# Tuning a nanobody against a DUF892 family protein

A phenylalanine projects from a helix of the target, an alphaproteobacterial DUF892 family protein, and the starting nanobody surrounds it with side chains from CDR2 and CDR3. Nearby lie other aromatic and aliphatic residues, bordered by charged ones.

Target sequence: MTDLEDRLERFETLTAECELITQLATDSTKREFYLKLAEQCRQLAVDLRQEIATKADATKTAATKAAA

Starting nanobody: QVQLVESGGGSVQAGGSLRLSCAASGNTLSDYIMGWFRQAPGKEREGVAALAAMFDVSYYADSVKGRFTVSLDNAKNTVYLQMNSLKPEDTALYYCAAIKLSRFRSFDDPGGYDYWGQGTQVTVSA

Predicted structure:
């Protein structure tokens, strides 16, 4: 969990930074590169959030089962 | 720490092709942004291409778009620059550079890269 959460924070930070550069860039080719990079980092963060949530649900289910 | 070694430079006639290689050692390139730069005598070093290796996202300067292609061979830990339809204006010393993705910097500015190769000369004759 901590490793996945650290990776999530890193890619969320990188997403925000690439989006800022995209807004400030005056070169359309440079802007396109940062936009694509931001999109990829954002999708990776979405996937990490789902993985964290799935592992949390599995842990809760196992704990409920053991308590029965 | 990454060490970068360029190769594949040489002399060709206009319209010809060359493939530059940038072999990396010390770390895998998956967490890096790789950049290709060039510098002609008396001119400023300029960005030619970049690759975000993890996502296979690339950038090309307008002057080379459609003629140059950047790619990565993970097994060899090597980045390539395929240069087609070469022009005399492409004559320059070509450098590869790398920066960790997590250290975020400008991707087309030489000052945004931490690691540099020694350069390989490309000469295109009319």
């Amino acid at each position: 969990m901590t490793d996945l959460e650290d990776r999530l924070e890193r890619f969320e930070t990188l997403t925000a930074e690439c989006e800022l550069i995209t807004q400030l860039a005056t070169d359309s080719t440079k802007r396109e590169f940062y936009l694509k990079l931001a999109e990829q980092c954002r999708q990776l963060a979405v996937d990490l959030r789902q993985e964290i949530a799935t592992k949390a649900d599995a842990t809760k289910t196992a704990a409920t089962k053991a308590a029965a | 720490q990454v060490q970068l070694v360029e190769s594949g430079g040489g002399s060709v006639q206009a319209g010809g092709s060359l493939r530059l290689s940038c072999a990396a050692s010390g770390n895998t390139l998956s967490d890096y942004i790789m950049g290709w730069f060039r510098q002609a005598p008396g001119k400023e070093r300029e960005g030619v291409a970049a690759l975000a290796a993890m996502f296979d996202v690339s950038y090309y300067a307008d002057s080379v778009k459609g003629r140059f292609t950047v790619s990565l061979d993970n097994a060899k830990n090597t980045v390539y620059l395929q240069m087609n339809s070469l022009k005399p204006e492409d004559t320059a010393l070509y450098y590869c550079a790398a920066i960790k993705l997590s250290r975020f910097r400008s991707f087309d500015d030489p000052g945004g890269y931490d690691y540099w190769g020694q350069g390989t000369q490309v000469t295109v004759s009319a």

All structures and binding effects here are computed, not measured. Numbering is sequential along each chain, not by an antibody convention. Mutated residues are always the nanobody's, and the residues they contact are the target's.

## S106T

Ser106 in CDR3 only grazes the target's Tyr34. With the best design so far as the baseline, S106T leaves predicted affinity about level and is set aside. Threonine grazes Tyr34 too, so its extra methyl apparently finds little to do.

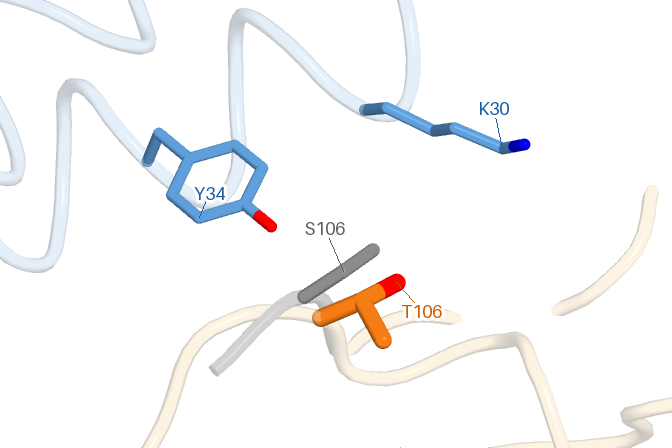
S106T near the target's Lys30 and Tyr34, with the old side chain gray, the new one orange and target residues blue. These views use one predicted model apiece and draw its polar contacts as dashes; some don't hold up in repeat predictions, and the text doesn't count them.

## F104L

Phe104 rests against Leu14, Cys18 and Tyr34. F104L is roughly neutral for predicted binding and is not kept. Leucine retains only Tyr34, suggesting that the ring's longer reach is dispensable.

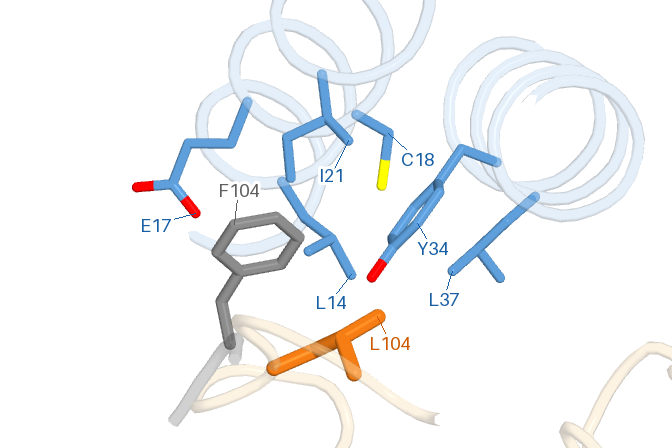
F104L with the target's Leu14, Cys18, Tyr34 and neighbors.

## A52I + F55A + Y59L

In CDR2, Ala52 skims Phe33 and Leu37, Phe55 covers Leu37, Gln40, Cys41 and Leu44, and Tyr59 lies along Thr29, Lys30 and Phe33. This combination greatly weakens the modelled interaction, leaving no reliable pose. Losing both rings probably strips away buried surface, though crowding by Ile52 could contribute.

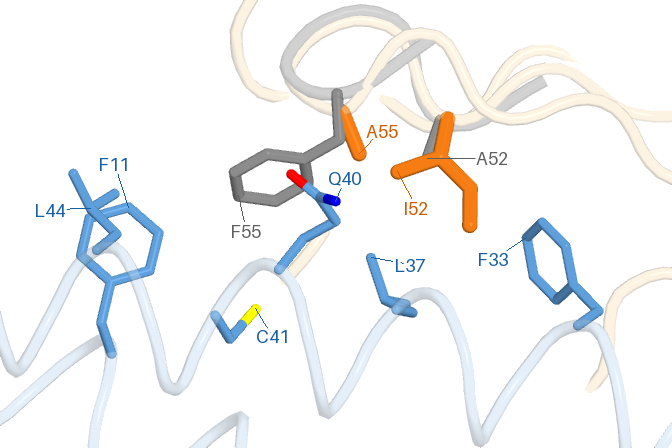
F55A + A52I laid onto the earlier pose, near the target's Phe33, Leu37 and Leu44.

## L101I

Leu101 nestles among Phe11, Leu14 and Leu37. The L101I mutation severely compromises predicted affinity, and the complex becomes uncertain. Isoleucine is just as large and hydrophobic but branches closer to the backbone, so this patch seems to select for shape.

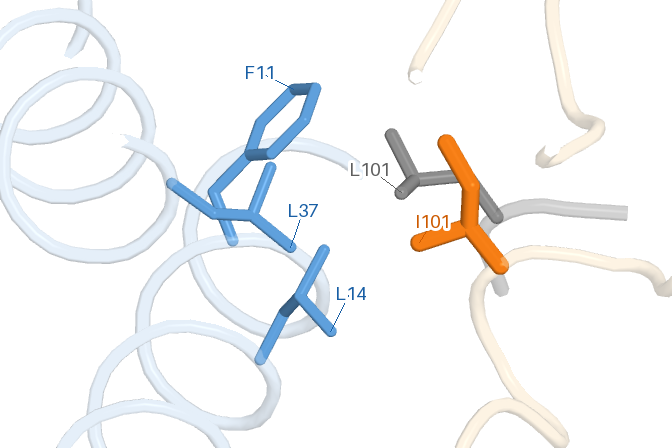
L101I with the target's Phe11, Leu14 and Leu37.

## Y59N + F104K + S106E

Tyr59 and Phe104 meet the neighboring aromatics Phe33 and Tyr34, respectively, while Ser106 skims Tyr34. Together these mutations lower predicted affinity sharply, and no dependable pose emerges. Polar and charged groups plausibly pay too much for shedding water against this surface.

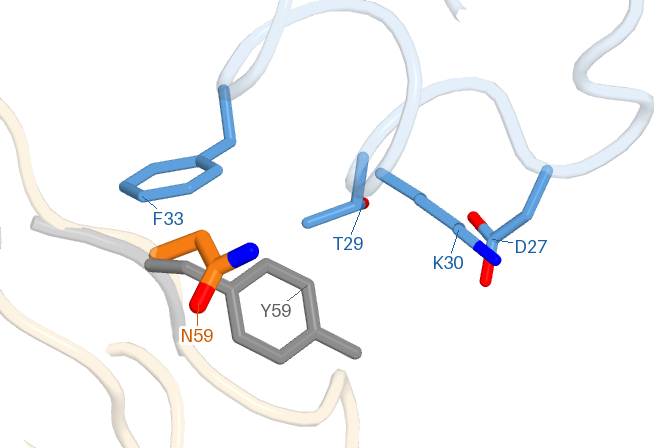
Y59N laid onto the earlier pose, beside the target's Asp27, Thr29, Lys30 and Phe33.

## F55L + F104K

Phe55 covers the helix face from Leu37 to Leu44, and Phe104 contacts Leu14, Cys18 and Tyr34. The pair is unfavorable for predicted binding, with no trustworthy pose. Reduced coverage at 55 or a charge among hydrophobic residues at 104 could be responsible.

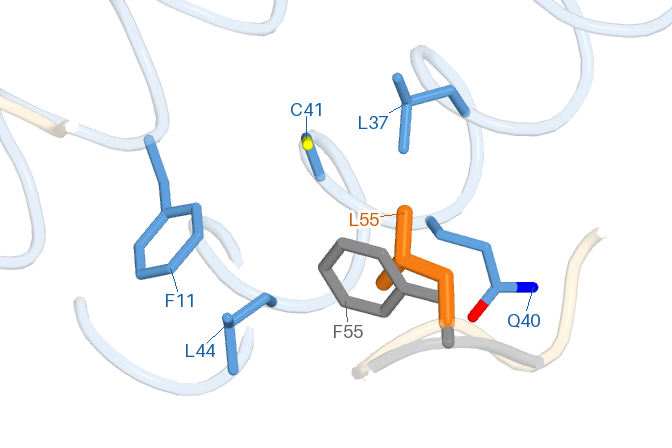
F55L laid onto the earlier pose, near the target's Leu37, Gln40, Cys41 and Leu44.

## S58I + S102T

Ser58 brushes Phe33, and Ser102 brushes Arg10. This pair strengthens the modelled interaction and becomes the best design so far. Ile58 remains peripheral, but Thr102 settles against Arg10, and the nanobody's Arg105 gains a salt bridge to Glu17. The β-branched residues may steady their loops, although neither is tested alone.

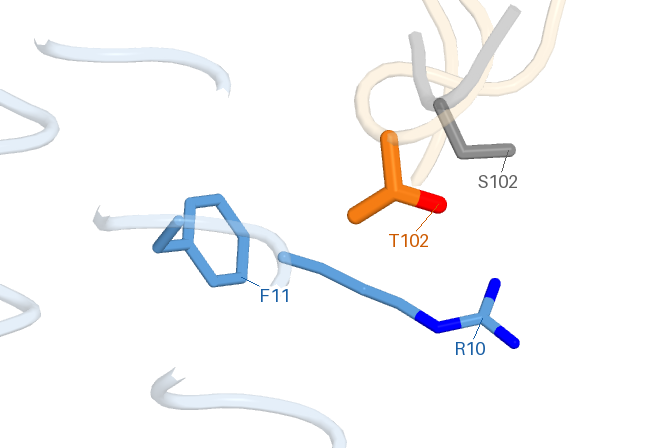
S102T with the target's Arg10 and Phe11.

## D108W

Asp108 lies against Lys30 and forms a salt bridge with it. The D108W mutation badly compromises predicted affinity, and the nanobody cannot be placed with confidence. Tryptophan removes the complementary charge and adds considerable bulk, either of which could disrupt this edge of the site.

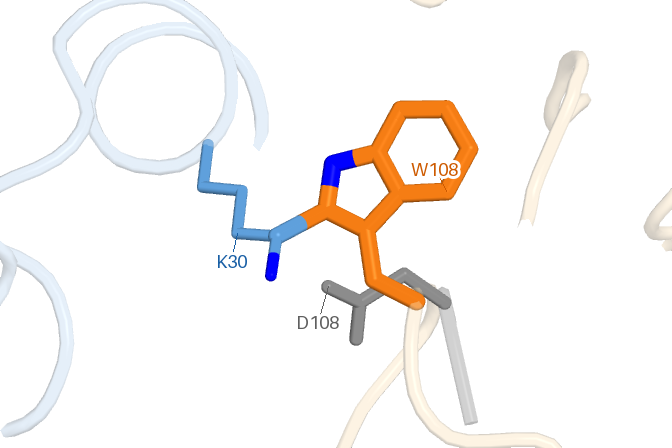
D108W with the target's Lys30.

## F107V

Phe107 contacts Lys30, Phe33 and Tyr34. Against the best design so far, F107V raises predicted affinity and is carried forward. Valine keeps those partners and adds a backbone hydrogen bond to Tyr34, while the nanobody's Phe104 shifts from Leu14 toward Phe33. A smaller side chain may let CDR3 sit closer, outweighing a new like-charge approach between the nanobody's Asp62 and the target's Asp27.

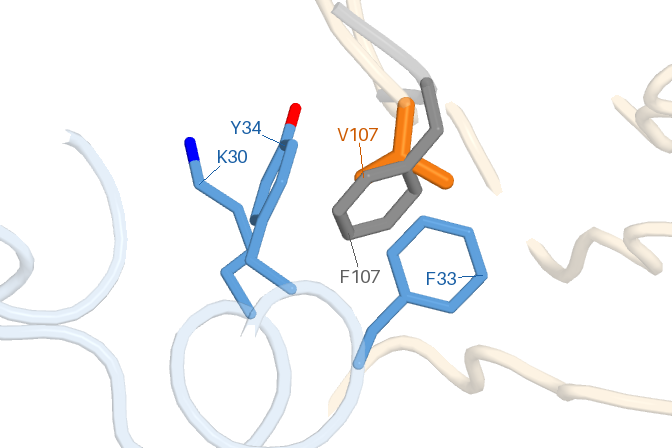
F107V with the target's Lys30, Phe33 and Tyr34.

## A53V + F104L + S106L

Ala53 has no steady partner, Phe104 now touches Phe33, Tyr34 and Leu37, and Ser106 grazes Tyr34. The combination is favorable for predicted binding, and all three mutations are kept. Leu104 retains only Phe33, while Val53 and Leu106 add no firm contact. Elsewhere, the nanobody's Phe55 reaches Phe11 and its Val107 leaves Lys30. These contacts do not clearly explain the gain.

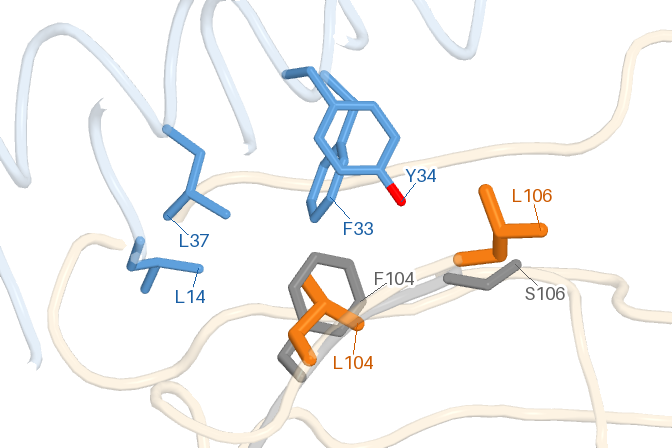
F104L + S106L with the target's Leu14, Phe33, Tyr34 and Leu37.

## I33A + A52S + R105S

The nanobody's Ile33 lightly touches the target's Phe33, and Ala52 skims Leu37. Arg105 pairs with Glu17 and makes a backbone hydrogen bond to Tyr34. These mutations greatly weaken the modelled interaction, leaving the pose unresolved. Serine cannot replace the salt bridge, a likely cost, but the other substitutions may matter too.

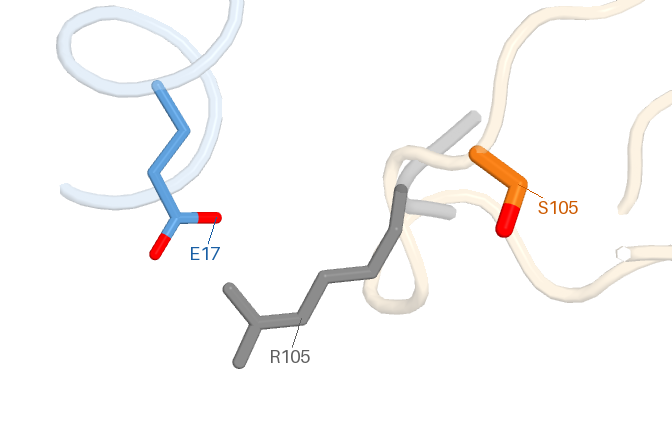
R105S with the target's Glu17.

## V57I

Val57 sits against Phe33 and Lys36. The V57I mutation largely spares predicted affinity but is not adopted. Isoleucine additionally reaches Leu37 and Gln40, while the nanobody's Phe55 loses Phe11, Cys41 and Leu44. One residue's gain appears to be its neighbor's loss.

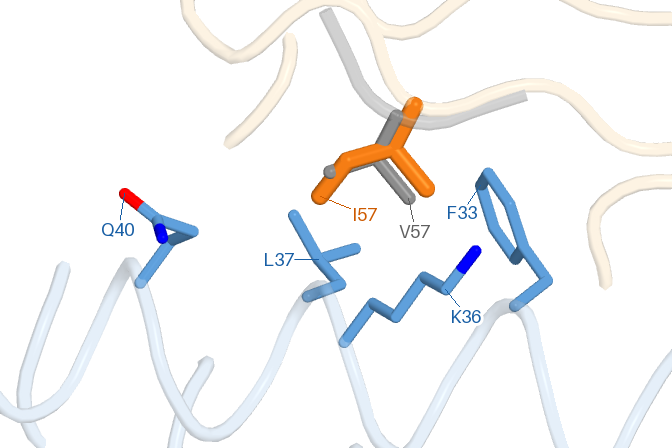
V57I with the target's Phe33, Lys36, Leu37 and Gln40.

## Y59R + V107I

Tyr59 lines Thr29, Lys30 and Phe33, while Val107 contacts Phe33 and Tyr34. Compared with the best design so far, this pair lowers predicted affinity steeply. Both replacements keep those partners, and Arg59 even adds a salt bridge to Asp27 and a hydrogen bond to Thr29. However, the nanobody's Lys65 and Arg105 lose their bridges to Glu32 and Glu17, respectively, so a local gain may be unsettling the wider interface.

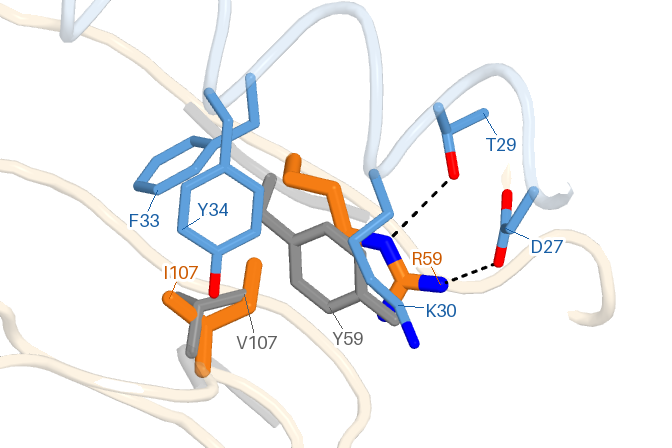
Y59R + V107I with the target's Asp27, Thr29, Lys30, Phe33 and Tyr34.

## T102W + L104Y + D108Y

Thr102 meets Arg10 and Phe11, Leu104 meets Phe33, and Asp108 pairs with Lys30. The set is strongly unfavorable for predicted binding. Trp102 keeps only Arg10, Tyr104 has no steady contact, and Tyr108 touches Lys30 without a salt bridge. The bridge from the nanobody's Arg105 to Glu17 also disappears. The added bulk probably displaces CDR3.

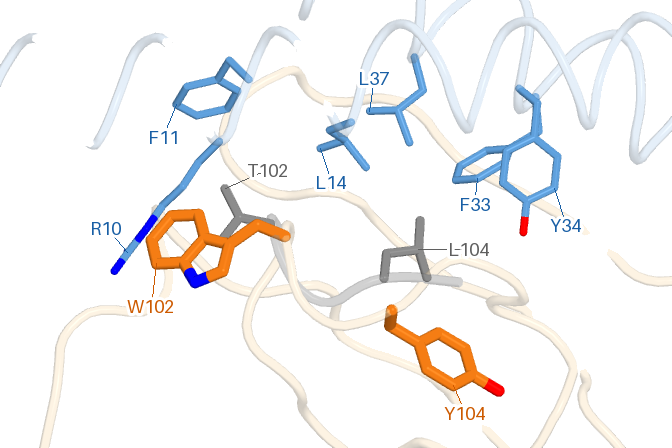
L104Y + T102W with the target's Arg10, Phe11, Phe33 and neighbors.

## F55Y + L101I + D108N

Phe55 and Leu101 share the hydrophobic surface around Phe11 and Leu37, while Asp108 pairs with Lys30. The trio drastically weakens the modelled interaction, with no credible pose. L101I is damaging alone, so the result says little about the added hydroxyl at 55 or the lost charge at 108.

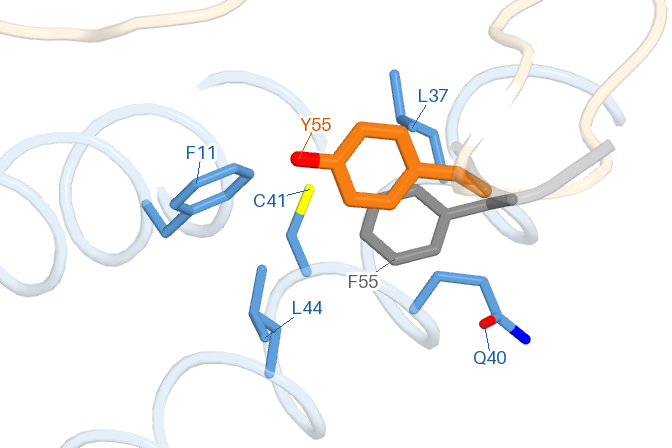
F55Y laid onto the earlier pose, near the target's Phe11, Leu37 and Leu44.

## D31N + I99L

Asp31 in CDR1 grazes Arg7, and Ile99 in CDR3 has no steady partner. These mutations compromise predicted affinity. Neither replacement holds a target contact, but the nanobody's Leu104 moves from Phe33 to Leu14 and Glu17, and its Arg105 loses the Glu17 bridge. The effect may be indirect, through the shape of CDR3.

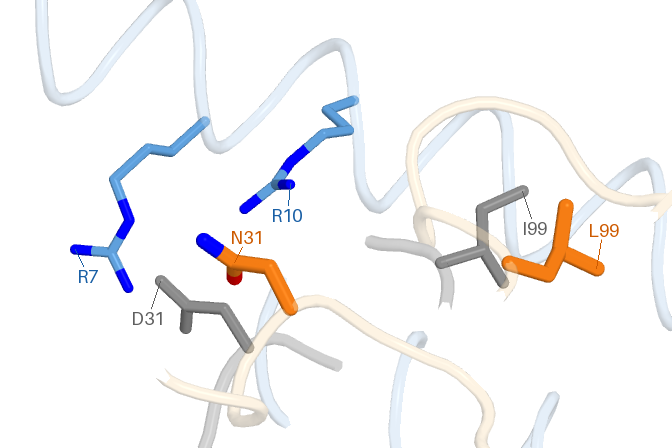
D31N + I99L with the target's Arg7 and Arg10.

## The overall best design

The best design carries A53V + S58I + S102T + F104L + S106L + F107V. It is predicted to bind far better than the starting nanobody, with a confidently modelled interface.

Final nanobody: QVQLVESGGGSVQAGGSLRLSCAASGNTLSDYIMGWFRQAPGKEREGVAALAVMFDVIYYADSVKGRFTVSLDNAKNTVYLQMNSLKPEDTALYYCAAIKLTRLRLVDDPGGYDYWGQGTQVTVSA

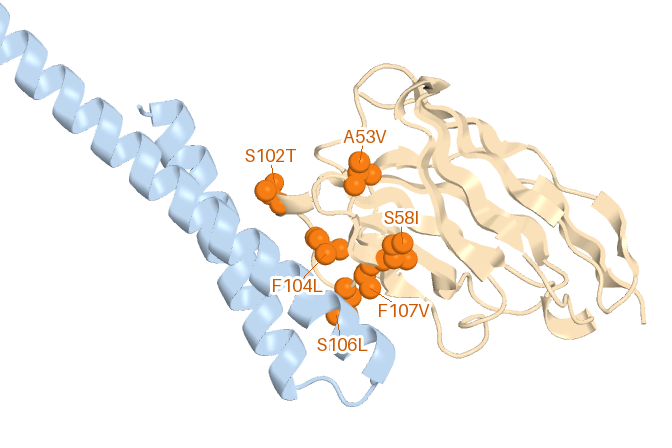
The final complex, with the target pale blue, the nanobody pale orange and side chains that differ from the start as orange spheres.

## What this target wants

The predictions favor well-fitted hydrophobic side chains at the center. The nanobody's Leu101 suits the target's Phe11, Leu14 and Leu37, and a compact valine at 107 suits Phe33 and Tyr34. Positions 57 and 104 are more forgiving, accepting valine or isoleucine and leucine or phenylalanine, respectively. Phe55 over the Leu37–Leu44 face and Tyr59 beside Phe33 look worth keeping, although they are only replaced in combinations.

Around the edge, the models favor complementary charges: the nanobody's Asp108 with Lys30, Arg105 with Glu17, and Lys65 with Glu32. A modest threonine at 102 fits against Arg10 and Phe11.

The predictions argue against isoleucine at 101 and tryptophan at 108 and, less directly, against lysine at 104 or several new aromatics in CDR3. They also caution against accepting a new contact that costs established ones elsewhere.